# A minibinder for a Bacteroidota acyl-CoA thioesterase

A phenylalanine sits on a strand of this Bacteroidota acyl-CoA thioesterase, marking a site that takes in the strand and a neighboring helix. The starting design, a 63-residue minibinder, lays its first strand alongside the target's and rests its own helix nearby. All structures and outcomes here are computed rather than measured, with changes in binding judged by how a prediction model rates each variant's interface.

Target sequence: MKSASDIFRHKSKIEIRFADIDAFNHVNNARYLTYFEQARIEYFNEIIGWNYDWSKQGIILARAEIDFIVPVNLNDEVYVHTRCSRLGKKSFDLEYKMTRKDANSEITVCSGKTVMVAFDYEMQKSIEIPDDWKKIIRSHEGMQD

Starting binder: SSYRMRVIIDLPYDDDDVVIRVRVHVRDDDGDDEREVVRRVPRSDIRNVDDEARRAILLLLRV

Predicted structure:
Amino acid sequence: MKSASDIFRHKSKIEIRFADIDAFNHVNNARYLTYFEQARIEYFNEIIGWNYDWSKQGIILARAEIDFIVPVNLNDEVYVHTRCSRLGKKSFDLEYKMTRKDANSEITVCSGKTVMVAFDYEMQKSIEIPDDWKKIIRSHEGMQD
Amino acid sequence: SSYRMRVIIDLPYDDDDVVIRVRVHVRDDDGDDEREVVRRVPRSDIRNVDDEARRAILLLLRV
Repeated sequence: MKSASDIFRHKSKIEIRFADIDAFNHVNNARYLTYFEQARIEYFNEIIGWNYDWSKQGIILARAEIDFIVPVNLNDEVYVHTRCSRLGKKSFDLEYKMTRKDANSEITVCSGKTVMVAFDYEMQKSIEIPDDWKKIIRSHEGMQD
Repeated sequence: SSYRMRVIIDLPYDDDDVVIRVRVHVRDDDGDDEREVVRRVPRSDIRNVDDEARRAILLLLRV
């Protein structure tokens, strides 16, 4: 039986480092963007391919929204679930659900959304999302045309 | 509410500068509080946009 969380089809394990922890044994709030970046890199490399050349074309961040719900500690077992929730012409939305594993359950400790823009690094300009990216994302997410 | 703090970061990309606008909405026993910082960075100085967003959060939360 599938749960409501099955709408996220990608899961990344996050390695929390001692350097991420503030004096109160909580992950520094600024580090969460780094965890989301790590998860989205894994997301794209797994669906497009680890040999894809990101040096010429990639994505840039245009907007981020982060809801901090439960503080995270060094010894927490933490994952980021990632999905594409909107696919536009030059931009797309990624949604993130960060969970902590507790015994037989996972609780949501942080949620986020980023607006990503397709970008050509040599031209320094936004571009339309490449058709091969859109096709792969739609297939992975089960999106309708 | 399901959150104790919400951070919203806008990095509108146009012109030669990247404008970083960070808003933080905090919920605590004293009620709601919202703060904002705006930082302008030349596009030629940007190596990693996510790093610039992270720096903006640090500036807002440390100052």

Each step mutates the working design, the best so far, and is compared with it. Mutations always name binder residues.

## The paired strand and its flanks

Step 1 is R4->Y/I9->N, both in the first strand. R4 makes a backbone hydrogen bond with target F68, while I9 makes one with target A64 and also packs against it. The variant ranks far worse and has no reliable pose. A polar asparagine may suit the nonpolar spot at A64 poorly, though either mutation could be responsible.

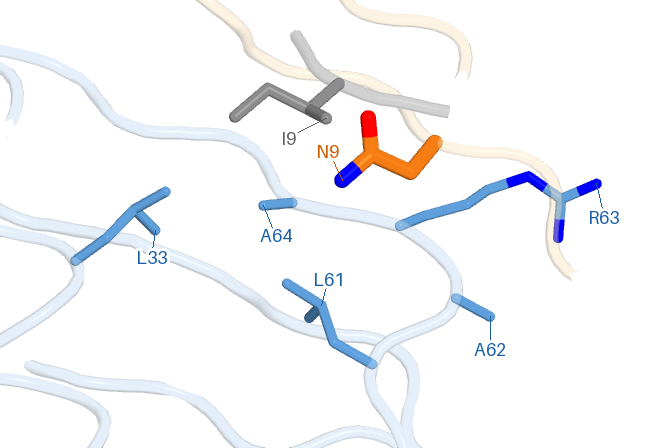
I9->N near target L33, L61, A62, R63 and A64, with the old side chain gray, the new one orange and target residues blue. The close-ups each come from a single predicted structure, whose polar contacts are dashed; the text counts only contacts that most of the models share.

Step 2, I9->T/L61->I, changes the same contact with target A64, along with a loop leucine lying against target N29. Again the result ranks far worse, and the model cannot place the binder with confidence. Threonine keeps isoleucine's branching but is smaller and more polar, a possible cause that cannot be separated from the loop mutation.

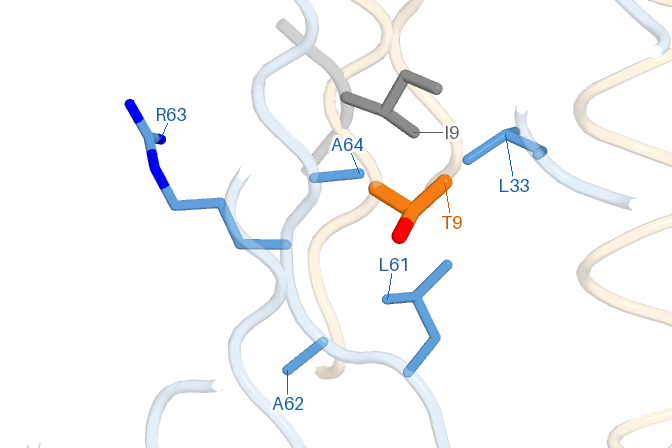
I9->T, laid onto the earlier design's pose, near target L33 and L61 through A64.

Step 3 is Y3->F/D50->V. Y3, in the opening loop, leans on target D67. The helix residue D50 forms a salt bridge with target R40 but lies against the like-charged E37. The ranking is about the same, so the working design stays. F3 retains the D67 contact, V50 only grazes target L33 and L61, and binder Y13 picks up target V117. Losing an attraction and a repulsion together may even out here.

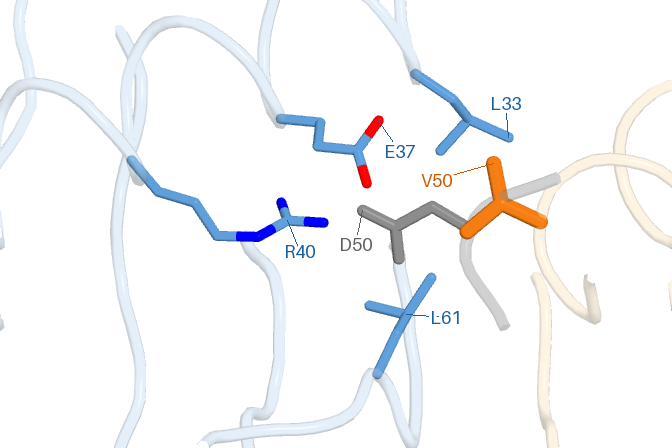
D50->V among target L33, E37, R40 and L61.

In step 4, S2->M replaces a loop serine that just brushes target I69. The ranking hardly moves, and the serine stays. Methionine makes equally little contact, suggesting that this position lies outside the interface proper.

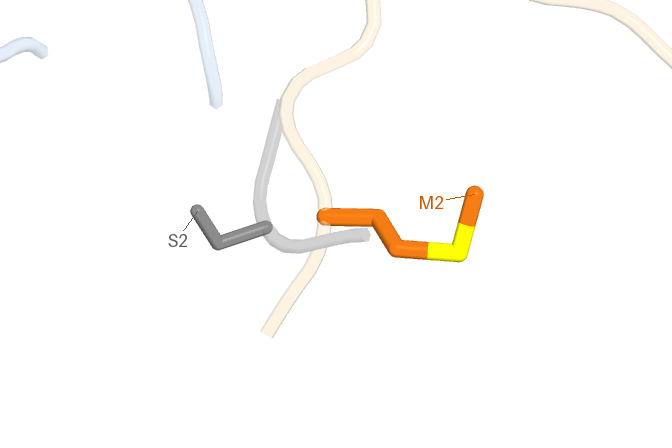
S2->M, with no target residue close enough to draw.

Step 5, M5->V, changes a strand residue that packs against target N29 and F68 and hydrogen-bonds to the F68 backbone. This variant ranks worse, with no trustworthy pose. Valine generally suits strands, but may be too short to cover what methionine reaches.

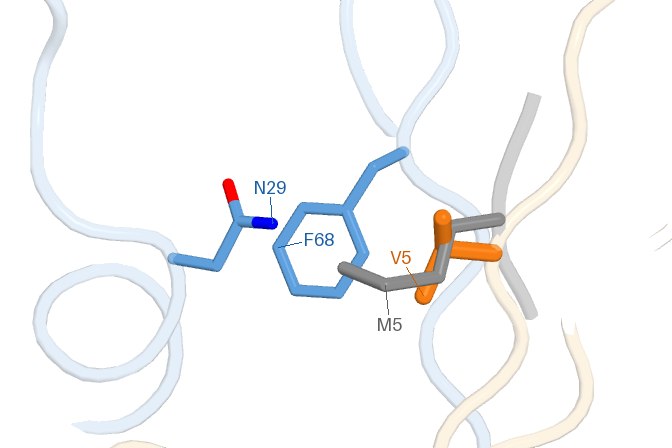
M5->V beside target N29 and F68.

Step 6 is Y3->H/M5->F, altering the contact with target D67 and the one with target N29 and F68. The pair ranks worse. H3 touches both D67 and target I69, and F5 keeps methionine's contacts, so the contacts do not explain the drop. A rigid ring may fit less comfortably than a flexible chain, but the histidine could also be at fault.

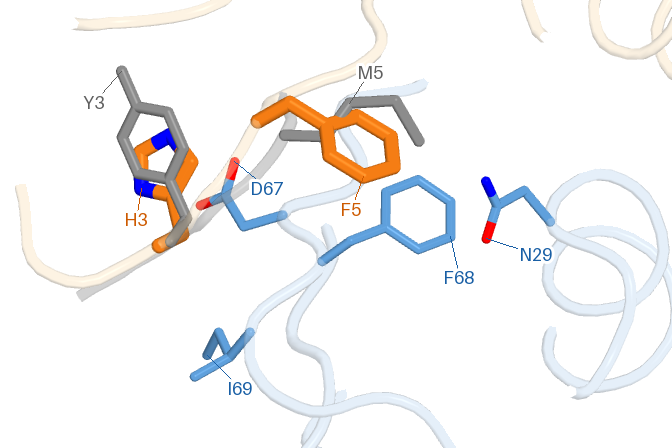
M5->F and Y3->H beside target N29, D67, F68 and I69.

## The helix face and the loops

Step 7, R54->M, replaces a helix arginine that rests on target A30, near the like-charged R31. The ranking is essentially unchanged, and arginine is retained. Methionine still covers A30 and removes the repulsion, which suggests that the charge matters little in this design.

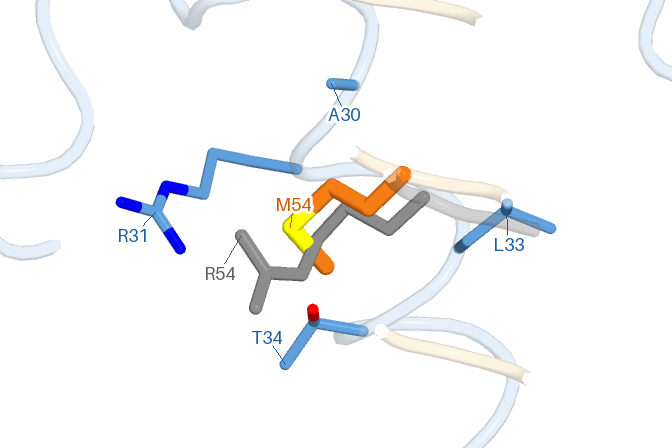
R54->M near target A30, R31, L33 and T34.

Step 8 makes L11->I just past the first strand, where leucine packs against target L61 and A62 and hydrogen-bonds to the A62 backbone. It ranks better and becomes the working design. Isoleucine preserves these contacts, while binder I46 gains target Y121 and binder I8 loses target E65. Branching next to the backbone favors an extended conformation, so it may steady the end of the strand pairing.

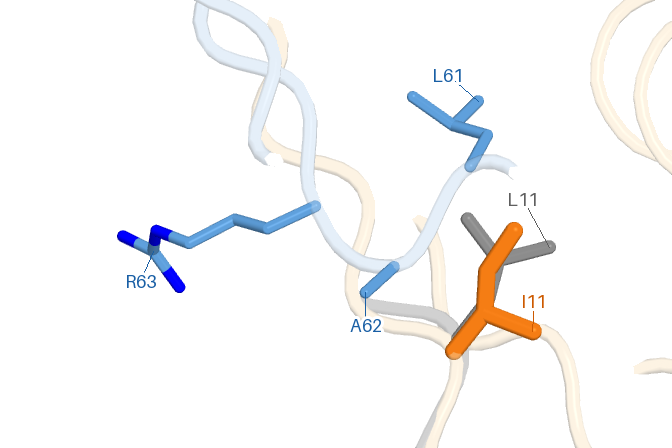
L11->I beside target L61, A62 and R63.

Step 9 is D10->A/I46->E. D10 forms a salt bridge from the strand to target R63, and I46, in a loop, lies against target F119 and Y121. The variant ranks far worse, and its placement is uncertain. Removing the charge pair could be costly, as could putting a carboxylate against aromatic rings.

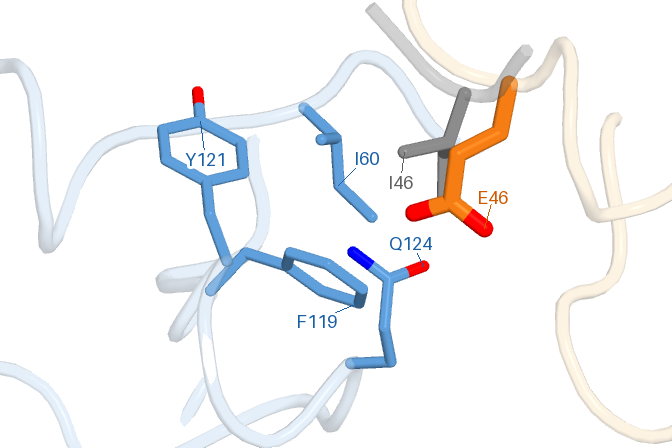
I46->E near target I60, F119, Y121 and Q124.

Step 10, D10->A/Y13->K, changes the partner of target R63 together with a loop tyrosine that covers target I60, L61 and A62 and hydrogen-bonds to the L61 backbone. This too ranks far worse, without a dependable pose. The shared D10->A casts suspicion on the lost salt bridge, but both steps also put a charge in place of a packing residue, so the cause remains open.

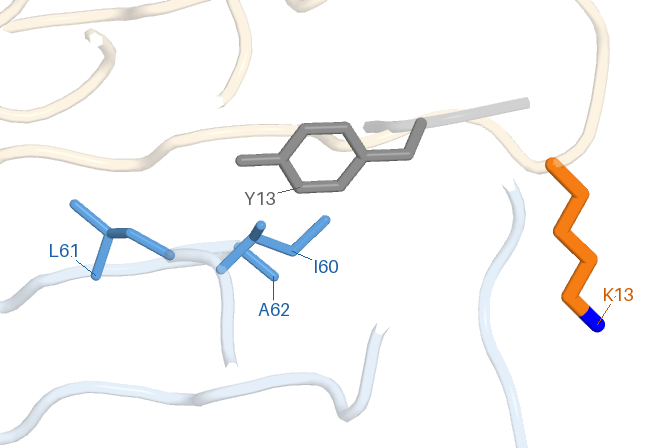
Y13->K, laid onto the earlier design's pose, near target I60, L61 and A62.

## Strand and helix side by side

Step 11 is V7->I/L61->R. V7 hydrogen-bonds to the backbone of target I66 and packs against target F68, while binder L61 by now only skims target N29. The pair ranks far better and is carried forward. I7 keeps valine's contacts, and R61 has no lasting contact with the target. Binder I8 regains target E65, binder I9 loses target L33, and binder Y13 shifts from target L61 toward V117 and S126. The larger isoleucine may fill the space beside F68 more fully, and arginine may suit an exposed position, but neither is tested alone.

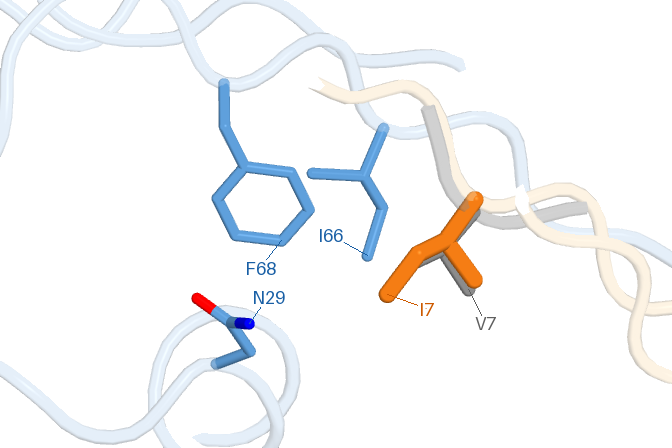
V7->I near target N29, I66 and F68.

In step 12, Y3->W/R23->E changes the ring on target D67 and a second-strand arginine close to the like-charged target R63. The combination ranks worse. W3 still touches D67, but E23 finds no steady partner, so reversing the charge yields no salt bridge. Binder Y13 loses target V117 and S126, and binder D14 loses a hydrogen bond to the S126 backbone, hinting at a less favorable seating of that loop.

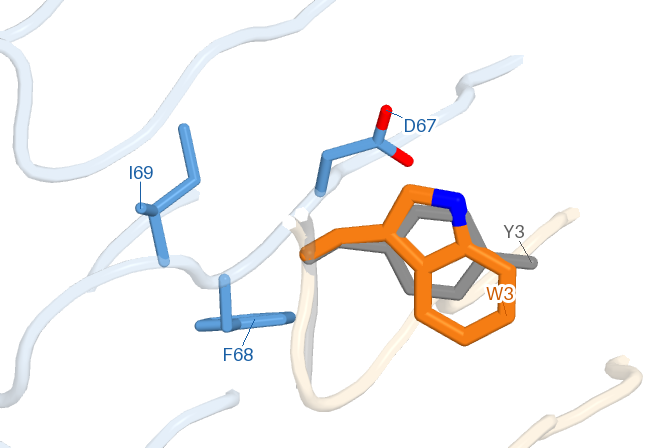
Y3->W near target D67, F68 and I69.

Step 13, I57->V/L58->E, alters neighbors on the helix. Both touch target A30, and I57 also reaches target L33. This variant ranks better and takes over as the working design. V57 now lies against target N29 and A30, and E58 keeps the A30 contact. Binder I9 recovers L33, while binder Y13 trades target A62, V117 and S126 for F119. The smaller valine may let the helix settle differently, with glutamate suiting a partly exposed edge, though the credit belongs to the pair.

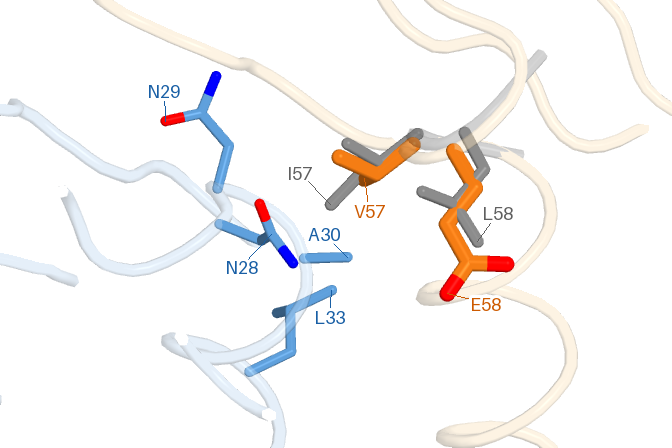
I57->V and L58->E near target N28, N29, A30 and L33.

Step 14 is R6->H/A53->G. R6 forms a salt bridge from the strand to target D67, and the helix residue A53 lightly touches target L33 and L61. The result ranks far worse, with no convincing pose. Histidine is shorter than arginine and mostly uncharged, and glycine tends to destabilize helices, so either could explain the loss.

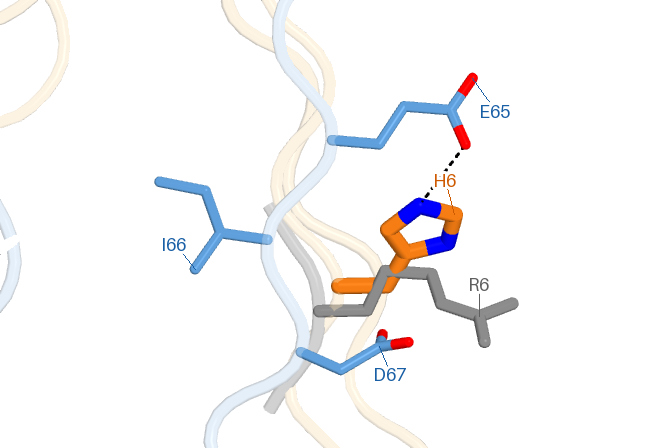
R6->H beside target E65, I66 and D67.

Step 15 combines I9->V/D50->V. I9 packs against target L33 and A64, while D50 touches target E37 and L61 and pairs with target R40. The variant ranks worse. V9 holds on to A64 but no longer reaches L33, and V50 keeps the packing without the salt bridge. Binder R54 also loses target L33 and T34, and binder V49 loses target I60, suggesting a more loosely seated helix.

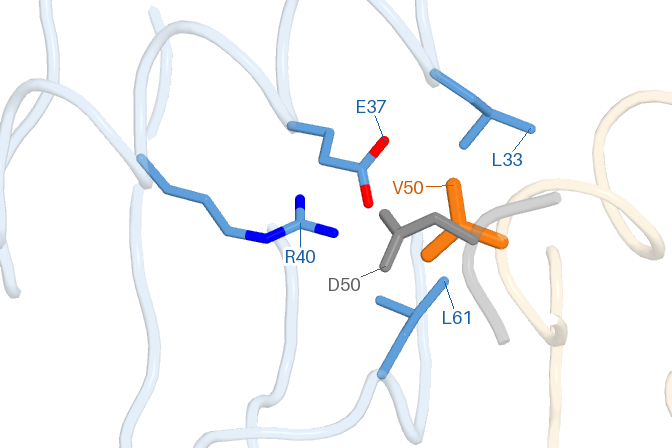
D50->V near target L33, E37, R40 and L61.

Step 16, M5->E, returns to the methionine that packs against target F68 and bonds to its backbone. It ranks worse. Glutamate keeps both contacts and adds a hydrogen bond to target N29, but binder V57 loses N29, binder Y13 moves from target F119 to A62, and binder D51 nears the like-charged target E37. The new bond probably does not repay placing a charge beside an aromatic ring.

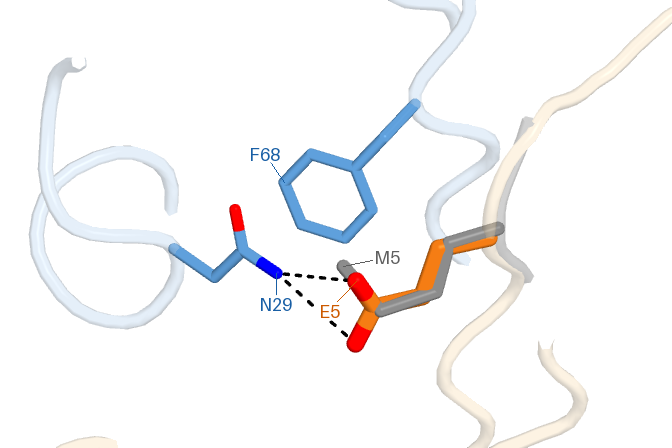
M5->E beside target N29 and F68.

Step 17 makes D50->V alone, replacing the aspartate that pairs with target R40 and touches target E37 and L61. The mutant ranks worse. V50 touches only L61, and binder V49 and I8 lose target I60 and E65 respectively, although binder D15 gains target K125 and S126. The salt bridge appears useful in this design. In step 3, the different background or the accompanying Y3->F may have hidden its value.

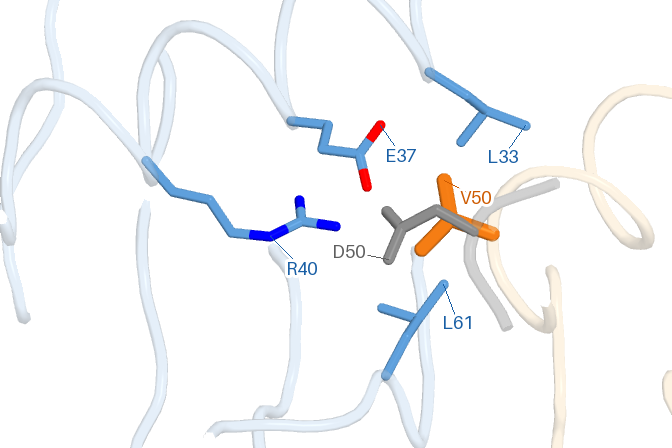
D50->V among target L33, E37, R40 and L61.

## What this target wants

The best design comes from step 13 and carries V7->I/L11->I/I57->V/L58->E/L61->R. It ranks far better than the start, and its predicted interface is confident.

Final binder: SSYRMRIIIDIPYDDDDVVIRVRVHVRDDDGDDEREVVRRVPRSDIRNVDDEARRAVELLRRV

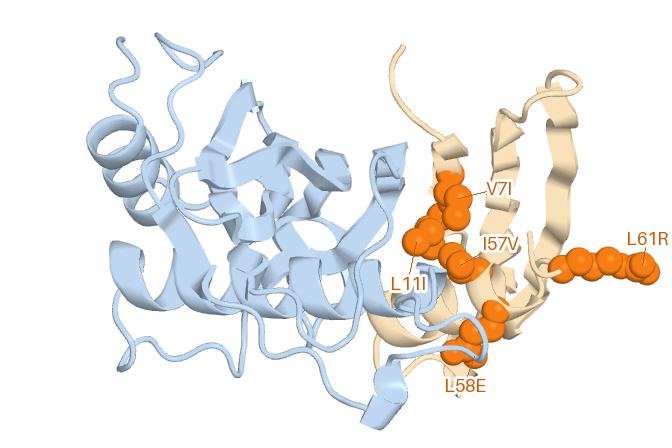
The final complex, with the target pale blue, the binder pale orange and the side chains that differ from the start as orange spheres.

The predictions favor a binder strand that pairs with the backbone of target A62, A64, I66 and F68, using nonpolar side chains along one face. Flexible methionine at binder position 5 and isoleucine at 7 meet target F68, isoleucine at 9 spans target L33 and A64, and isoleucine at 11 covers target L61 and A62. On the other face, binder R6 and D10 complement target D67 and R63, though neither is tested alone.

Beyond the strand, the favored design sets binder Y13 against target I60 and F119, pairs binder D50 with target R40, and places a compact valine at 57 against target N29 and A30. Polar side chains are accommodated at binder positions 58 and 61.

The predictions disfavor shortening or charging binder position 5 and, in the improved design, giving up D50. Less certainly, because the mutations come in pairs, they argue against smaller or polar residues at 9, charges at 13 and 46, glycine at 53, and breaking the strand's salt bridges.